Student: I have a nanobody and a protein it is meant to grip. The target is a carboxymuconolactone decarboxylase family protein from the Terrabacteria group, possibly just one domain of it.
Target sequence: MDNQGVIIMALIQLSENGTTPFQKLLGYNKDIMLSWSNLSESLETDNQLSSDLKEEIRSMLAQNHGCAYCKAKGKPSGKFTDEKSMICLGFVDVYMKLGTEIPDYILQTLNDHLTEAEMSELIAFITFTTCQQYFGAIMKLEV
Starting nanobody: DVQLQASGGGSVQAGGSLRLSCVASQNNLDFFLMGWYRQVPGSQRERVALIAMGRKSPAGSVEGRFTISRDNAKNSIYLQMNNLKPEDSAVYYCRADLGSEYWGQGTQVTVSS

Backbone model:
Amino acid sequence: MDNQGVIIMALIQLSENGTTPFQKLLGYNKDIMLSWSNLSESLETDNQLSSDLKEEIRSMLAQNHGCAYCKAKGKPSGKFTDEKSMICLGFVDVYMKLGTEIPDYILQTLNDHLTEAEMSELIAFITFTTCQQYFGAIMKLEV
Amino acid sequence: DVQLQASGGGSVQAGGSLRLSCVASQNNLDFFLMGWYRQVPGSQRERVALIAMGRKSPAGSVEGRFTISRDNAKNSIYLQMNNLKPEDSAVYYCRADLGSEYWGQGTQVTVSS
Repeated sequence: MDNQGVIIMALIQLSENGTTPFQKLLGYNKDIMLSWSNLSESLETDNQLSSDLKEEIRSMLAQNHGCAYCKAKGKPSGKFTDEKSMICLGFVDVYMKLGTEIPDYILQTLNDHLTEAEMSELIAFITFTTCQQYFGAIMKLEV
Repeated sequence: DVQLQASGGGSVQAGGSLRLSCVASQNNLDFFLMGWYRQVPGSQRERVALIAMGRKSPAGSVEGRFTISRDNAKNSIYLQMNNLKPEDSAVYYCRADLGSEYWGQGTQVTVSS
């Protein structure tokens, strides 16, 4: 999308490949851009975890990881009150504080309330989202 | 083998306040899923408030009148109940989940109109 009426700020000039500013930062290598975007889409859609819950997780992480572009996409709603969602969101809070040095008893509690498929998807989504937001932050991507 | 002991119930007039306590027998309690539930005879237990890894969620039915909190040094969780209504009368139970589900014995709350 041409954003001639909007100032996009980034560390480097956006490439001509990709649709979003984020994709255009990757678009200097089209294979990387496409693989990255395909993985992002796969993780964001409804699967073991709902897309709504994953968007809440994304927005929580964005408040913490320093990517202005990512943060601008929305704030956490705070609307999730069911037990499974609260456990997932509480785990995100722990992750943001401790990184990968998470005590085993916390991981055990998470594992006791999620299926293995849900656990795999949650951790993959959290870590990939972190990766994306670090990229945006280091590249100084702003809206 | 965690044992939970709930206390702090009693009788109060509508509009009053009570604070419930739940003490766990296990030292070094950093329970990641703990909560308060209530039950009127003949009904299923209703969730009143939950803490999941520090994230708090009081039930919509209590509409911000109740606050759940935790004191790790005392191995305790609390339920502060304000602006009590007769429909809040019930036996209140605390719950903790550490791979297995543990329940306290309950404490009676009675609110007079």
How does the starting design sit?

Tutor: Everything I can say about structure or binding here is computed; nothing has been measured. Residues are numbered straight along each chain. In the predicted pose, all three of the nanobody's variable loops meet a mostly helical face of the target.

In the first loop, Phe32 lies against the target's Tyr105, and Leu33 against its Ile87 and His113. In the second, Leu50 contacts Glu83 and Met86, Ala52 contacts Met86 and Ile87, and Ser57 contacts Met86. Met53 covers Gly90, Phe91, Ile106, Thr109 and Leu110. Arg55 rests on Met60, Met86 and Leu89 and forms a salt bridge with Asp93. In the third, Arg95 pairs with Glu83, and Asp97 hydrogen-bonds to His113. Arg47, from the framework, hydrogen-bonds to the backbone of Thr81.

Each candidate is compared with the parent, the best design so far. If it is predicted to do better, it becomes the parent with all its mutations; otherwise they are dropped.

Student: How would tyrosine in place of Phe32, together with threonine in place of Asp97, change the interaction with the target?

Tutor: The pair is predicted to weaken it. In the parent, Phe32 packs on Tyr105 and Asp97 hydrogen-bonds to His113; neither replacement settles into a reliable position. Threonine lacks aspartate's charge, which may cost something beside His113, but the two mutations can't be separated.

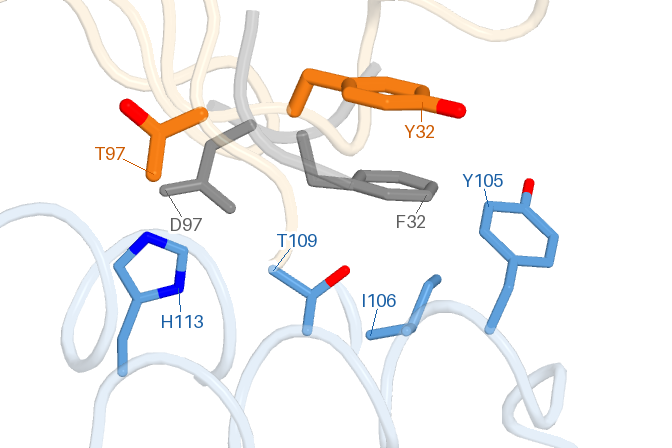
Threonine in place of Asp97 and tyrosine in place of Phe32, with old side chains gray, new ones orange, and the target's Tyr105, Ile106, Thr109 and His113 blue. Only one of the repeated predictions is pictured each time, with dashes for its possible hydrogen bonds; the text follows the consensus of the predictions, so the two can differ.

Student: Is binding to the target diminished in the variant with lysine in place of Arg55 and aspartate in place of Arg95?

Tutor: Yes, it is predicted to be diminished. Arg55 had its salt bridge with Asp93 and Arg95 had one with Glu83, and the candidate shows no dependable placement for either new residue. Aspartate at 95 puts a negative charge where the target already offers one, so repulsion is a likely contributor. Lysine keeps the positive charge at 55, so its share of the loss is unclear.

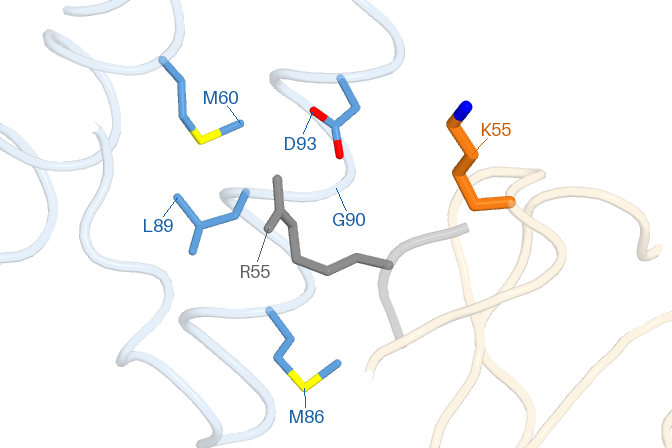
Lysine in place of Arg55, laid onto the earlier design's pose, near the target's Met60, Met86, Leu89, Gly90 and Asp93.

Student: Choose one label for tyrosine in place of Leu50 plus aspartate in place of Gly99: beneficial, detrimental, or neutral.

Tutor: Detrimental, by prediction. Leu50 sits on Glu83 and Met86, while Gly99 only grazes Asp112. The contacts of both new residues are uncertain. Aspartate at 99 would bring a second negative charge near Asp112, which probably doesn't help, and tyrosine is much bulkier than leucine.

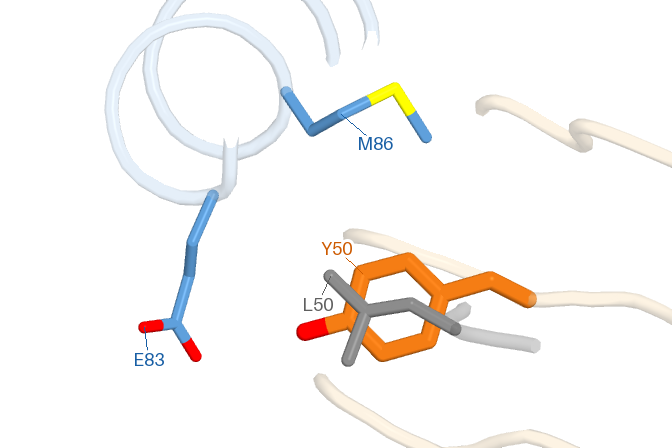
Tyrosine in place of Leu50, near the target's Glu83 and Met86.

Student: Take tyrosine in place of Phe31 and glycine in place of Met53. Is that candidate a poorer binder of the target than the parent?

Tutor: No, it is predicted to be a better binder, so both mutations carry forward. Phe31 had no steady contact, and Tyr31 just brushes Tyr105. Met53 gives up its broad packing, leaving Gly53 with only light touches on Gly90 and Val94. Leu33 gains contact with Thr109, but Arg55 loses its salt bridge with Asp93. On paper that is more lost than gained, so the contact changes don't explain the improvement.

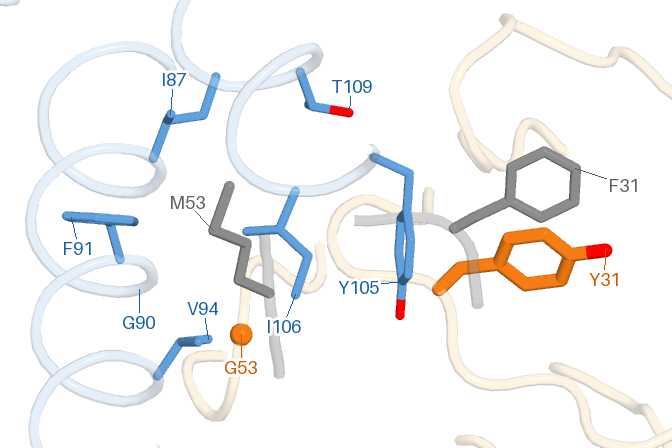
Glycine in place of Met53 and tyrosine in place of Phe31, near the target's Ile87, Gly90, Phe91, Val94, Tyr105, Ile106 and Thr109.

Student: On this new parent, how would serine in place of Gly54 and serine in place of Gly99 change the interaction?

Tutor: They are predicted to weaken it. Gly54 barely meets Asp93, whereas Ser54 hydrogen-bonds to it. Gly99 skims Tyr105 and Gln108, and Ser99 keeps only the touch on Gln108. One added hydrogen bond evidently doesn't guarantee a gain, and the contacts don't show why this pair falls short.

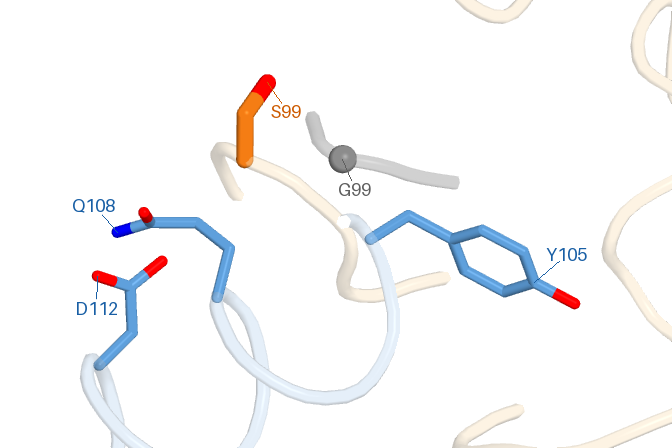
Serine in place of Gly99, near the target's Tyr105, Gln108 and Asp112.

Student: Is binding diminished in the variant with leucine in place of Phe32 and phenylalanine in place of Arg95?

Tutor: Yes, and by a large margin in the predictions. In the present parent, Phe32 packs on Ile87, Gly90, Phe91, Val94, Ile106 and Thr109, including much of the surface Met53 once covered. Arg95 pairs with Glu83 and hydrogen-bonds to His113. Neither replacement finds a trustworthy position. Phenylalanine has no charge to offer Glu83, which likely matters, though leucine's share can't be told apart.

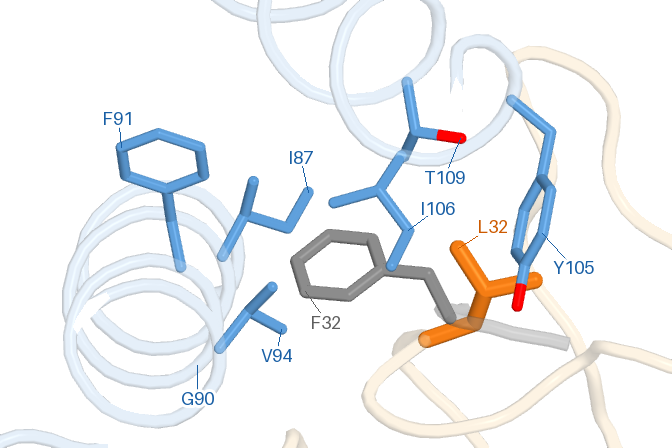
Leucine in place of Phe32, near the target's Ile87, Gly90, Phe91, Val94, Tyr105, Ile106 and Thr109.

Student: Choose one label for this trio: glutamate in place of Asp30, serine in place of Gly54, and lysine in place of Leu98.

Tutor: Beneficial, by prediction, and all three join the parent. Asp30 made a hydrogen bond to Tyr105 through its backbone; Glu30 packs on that tyrosine instead. Ser54 touches Asp93 as lightly as Gly54 did, and Lys98 stays against Tyr105 as Leu98 did. Elsewhere, Leu33 loses Thr109, but Arg55 regains its salt bridge with Asp93. That restored pairing of opposite charges may be part of the gain, though no single mutation can claim it.

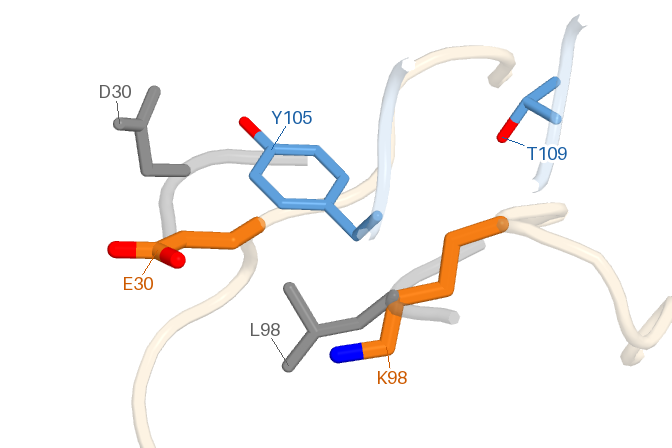
Lysine in place of Leu98 and glutamate in place of Asp30, near the target's Tyr105 and Thr109.

Student: Next, tyrosine in place of Phe32, arginine in place of Leu33, and lysine in place of Arg95. Is this candidate a poorer binder than the parent?

Tutor: Yes, a far poorer one, according to the predictions. Phe32 lies among Ile87, Gly90, Phe91, Tyr105, Ile106 and Thr109; Leu33 packs on Glu83 and Ile87; Arg95 pairs with Glu83. All three replacements are left without a clear seat. Arginine is large and charged where leucine met Ile87, a plausible cost. Lysine retains the positive charge at 95, yet that doesn't rescue the trio.

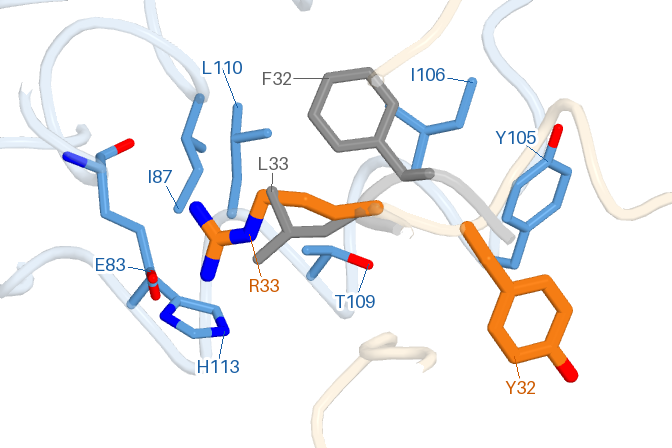
Tyrosine in place of Phe32 and arginine in place of Leu33, laid onto the earlier design's pose, near the target's Glu83, Ile87, Tyr105, Ile106, Thr109, Leu110 and His113.

Student: How would phenylalanine in place of Tyr31, which restores the starting residue, and serine in place of Gly99 change the interaction?

Tutor: They are predicted to strengthen it, and both carry forward. Phe31 grazes Tyr105 just as Tyr31 did. Ser99 touches only Asp112, where Gly99 also brushed Gln108 and Thr109. The contacts hardly change, so they don't account for the gain. Notice that serine at 99 was in a losing pair earlier: its company and background differ here.

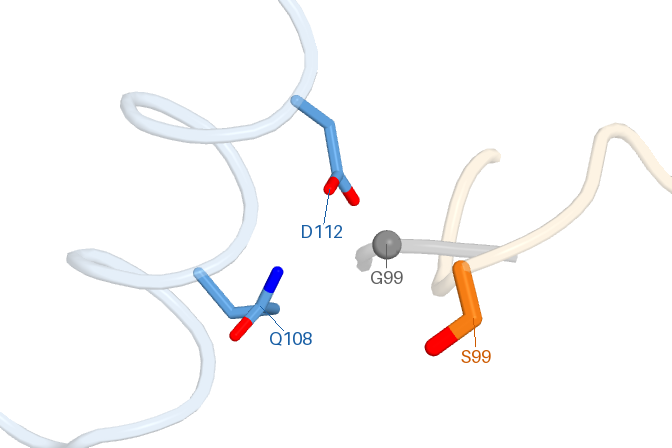
Serine in place of Gly99, near the target's Gln108 and Asp112.

Student: Is binding diminished with leucine in place of Glu30, glutamine in place of Phe32, and threonine in place of Ser99?

Tutor: Yes, greatly diminished, as predicted. Glu30 packs on Tyr105, Phe32 sits against Ile87, Gly90, Tyr105, Ile106 and Thr109, and Ser99 only touches Asp112. None of the new residues has a firm placement. Glutamine is polar and not aromatic, so it probably suits Phe32's largely apolar surroundings poorly, but the other two mutations may contribute.

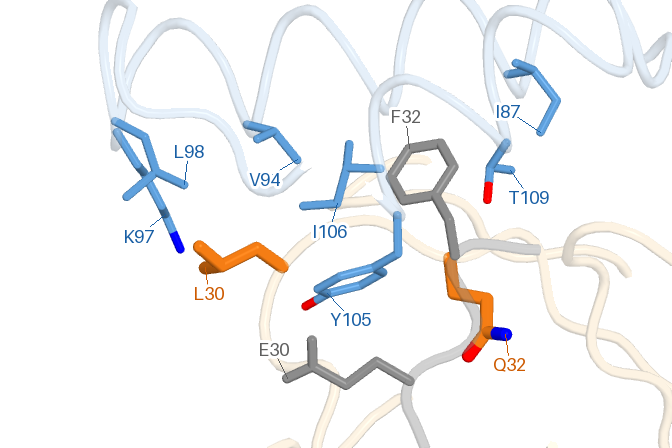
Glutamine in place of Phe32 and leucine in place of Glu30, near the target's Ile87, Val94, Lys97, Leu98, Tyr105, Ile106 and Thr109.

Student: Choose one label for phenylalanine in place of Glu30 plus valine in place of Ser57.

Tutor: Detrimental, in the predictions. Yet Phe30 still packs on Tyr105, and Val57 still lies against Thr81 and Met86, exactly as Ser57 did. The contacts offer no explanation, and nothing here says which mutation is responsible.

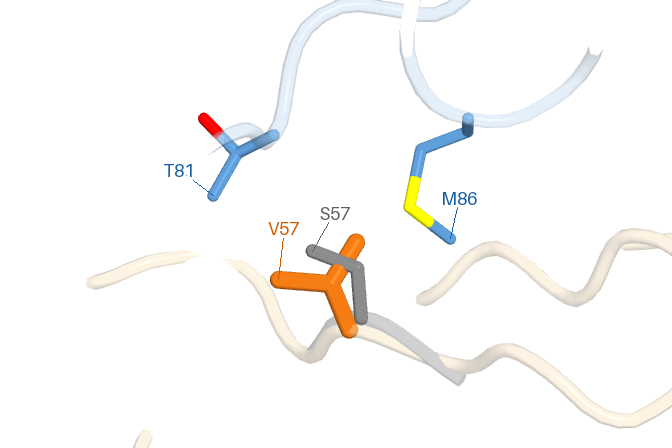
Valine in place of Ser57, near the target's Thr81 and Met86.

Student: Is the variant with tyrosine in place of Phe31 and threonine in place of Arg55 a poorer binder than the parent?

Tutor: Yes, much poorer, by prediction. Tyr31 brushes Tyr105 as Phe31 does. Arg55, however, packs on Met60, Met86, Leu89 and Gly90 and pairs with Asp93, while Thr55 keeps only Met86. Ala52 also loses Met86, and Ser57 loses Thr81. Threonine is short and uncharged, so it can't replace the salt bridge, which probably explains much of the drop.

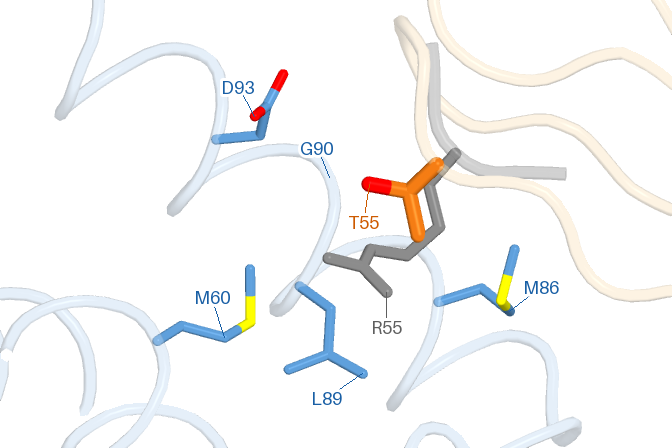
Threonine in place of Arg55, near the target's Met60, Met86, Leu89, Gly90 and Asp93.

Student: How would phenylalanine in place of Glu30 and histidine in place of Arg95 change the interaction?

Tutor: They are predicted to weaken it severely. Phe30 swaps packing on Tyr105 for a hydrogen bond from its backbone to that residue. His95 holds no steady contact, so the salt bridge with Glu83 is gone, a likely part of the loss. Phe32 gains Phe91 but loses Tyr105, Lys98 gains packing on Tyr105, Leu33 leaves Glu83, and Ala52 leaves Met86.

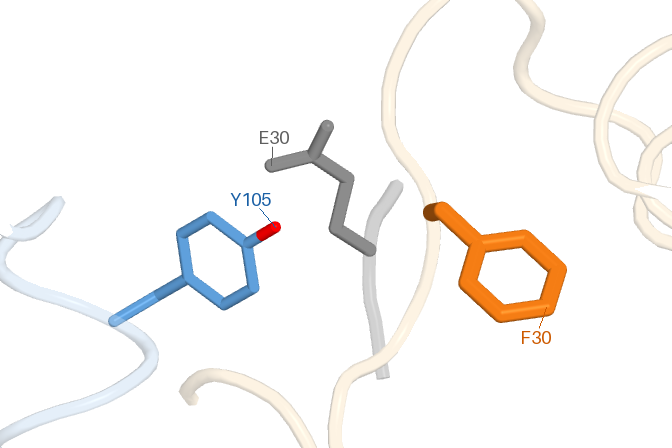
Phenylalanine in place of Glu30, near the target's Tyr105.

Student: Asp97 sits near the target's Glu83, like charge beside like. Is binding diminished with tyrosine there, along with proline in place of Leu33 and alanine in place of Ser57?

Tutor: Yes, it is predicted to be far weaker. Tyr97 looks good locally: it hydrogen-bonds to Glu83 and packs on Glu83, Ile87 and His113, although Asp97's hydrogen bond to His113 is lost. Ala57 keeps Ser57's contacts with Thr81 and Met86. Pro33 barely reaches Ile87, where Leu33 packed on both Glu83 and Ile87. Around them, Phe32 drops Ile87 and Gly90, Phe31 moves onto the target's Val94 and Leu98, and Glu30 leaves Tyr105 to pair with the target's Lys97. The local gains at 97 apparently don't offset the disruption in the first loop.

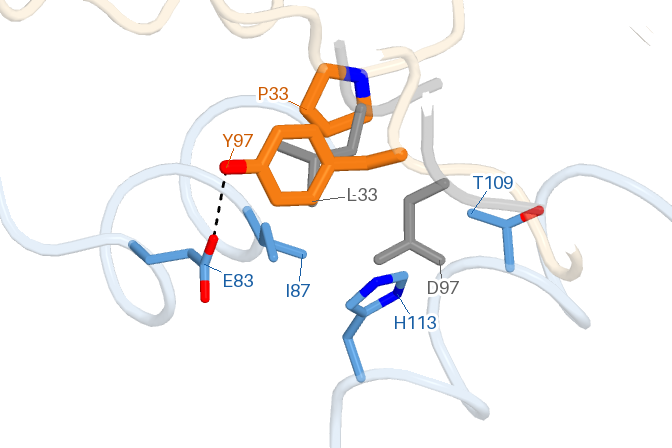
Tyrosine in place of Asp97 and proline in place of Leu33, near the target's Glu83, Ile87, Thr109 and His113.

Student: Choose one label for tryptophan in place of Phe32 with leucine in place of Ser54.

Tutor: Detrimental, and heavily so in the predictions. Trp32 merely touches Thr109, having lost the rest of Phe32's contacts. Leu54 packs on Asp93, which Ser54 only grazed, and Glu30 gains a hydrogen bond to Tyr105. But Leu33 loses Ile87, and Asp97 loses His113. Tryptophan is aromatic too, so its larger size may be the difficulty.

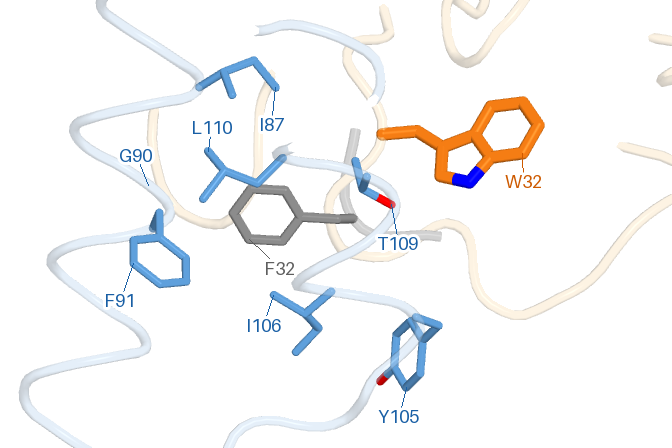
Tryptophan in place of Phe32, near the target's Ile87, Gly90, Phe91, Tyr105, Ile106, Thr109 and Leu110.

Student: Is the candidate with tyrosine in place of Phe31, leucine in place of Phe32, and alanine in place of Ser57 a poorer binder than the parent?

Tutor: Yes, far poorer, as predicted. Leu32 keeps Ile87, Gly90, Ile106 and Thr109 and adds Leu110, but loses Tyr105. Tyr31 has no steady contact, and Ala57 holds what Ser57 held. Ser54 gains hydrogen bonds to Asp93, while Arg55 abandons that residue for the target's Glu56, and Leu50 loses Met86. Leucine can't offer Tyr105 an aromatic partner, one possible reason among several changes.

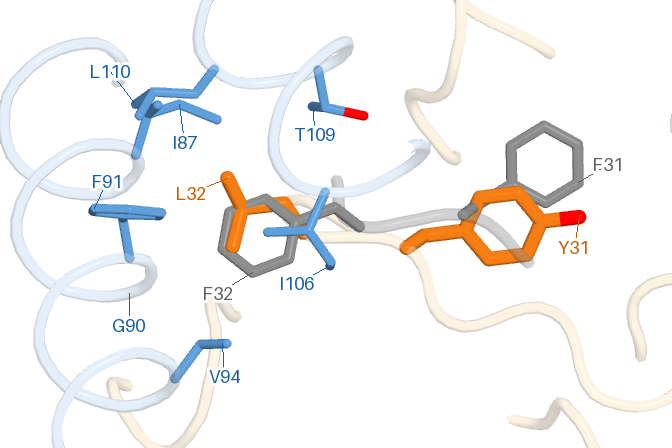
Leucine in place of Phe32 and tyrosine in place of Phe31, near the target's Ile87, Gly90, Phe91, Val94, Ile106, Thr109 and Leu110.

Student: How would methionine in place of Phe32 and proline in place of Leu33 change the interaction?

Tutor: They are predicted to weaken it greatly. The whole nanobody shifts on the target. Met32 just touches Tyr105, and Pro33 packs on Ile87 and Thr109 but not Glu83. Glu30 trades Tyr105 for the target's Lys97, Phe31 moves onto Val94, Ala52 loses Met86, and Arg55 loses its salt bridge with Asp93. Losing that charge pair likely hurts, but the shift prevents blaming either mutation alone.

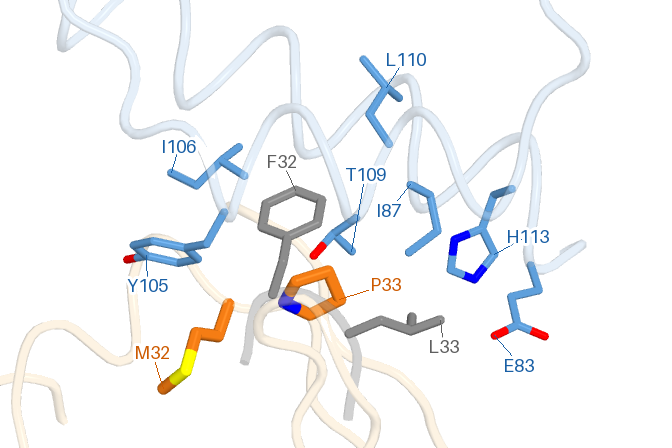
Methionine in place of Phe32 and proline in place of Leu33, near the target's Glu83, Ile87, Tyr105, Ile106, Thr109, Leu110 and His113.

Student: So which design comes out on top?

Tutor: The parent set by phenylalanine at 31 and serine at 99 remains the best. Relative to the start it carries Glu30, Gly53, Ser54, Lys98 and Ser99, and it is predicted to bind far better, with a confidently modelled interface. Whether it binds in reality is unknown.
Final sequence: DVQLQASGGGSVQAGGSLRLSCVASQNNLEFFLMGWYRQVPGSQRERVALIAGSRKSPAGSVEGRFTISRDNAKNSIYLQMNNLKPEDSAVYYCRADKSSEYWGQGTQVTVSS

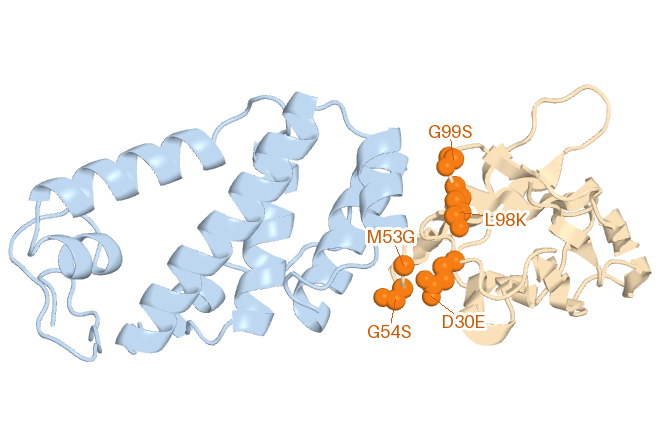
The whole final complex, with the target pale blue, the binder pale orange, and the side chains that differ from the start as orange spheres.

Student: What, then, does this target want from a binder?

Tutor: The predictions favor an aromatic anchor of the right size at 32. Phenylalanine there meets Ile87, Gly90, Tyr105, Ile106 and Thr109, and every candidate with tyrosine, leucine, glutamine, tryptophan or methionine does worse, though always alongside other mutations. Beside it, they favor leucine at 33, on Glu83 and Ile87; candidates with arginine or proline fall far behind.

They also favor arginine at 55, for Asp93 and the surrounding Met60, Met86 and Leu89, and arginine at 95, for Glu83. Lysine fails to substitute in the combinations tried at either position, so positive charge alone may not be enough. Leucine at 50 and aspartate at 97 look worth keeping, on thinner evidence. Arg47 and Ala52 also make contacts, but were never varied.

Glycine at 53 arrives in a winning pair and stays, so filling that spot with a large side chain isn't required. Glutamate at 30, serine at 54 and lysine at 98 also arrive together, so their separate worth is unknown. Serine at 99 appears in both a losing and a winning pair, a reminder that background matters. Position 57 is unresolved: valine and alanine keep serine's contacts, but only in losing combinations.

What the predictions advise against is placing negative charge opposite Glu83 or near Asp112, removing the arginines, or disturbing Phe32 and Leu33 for a local gain elsewhere. A new contact is worth having only if the rest of the interface survives it.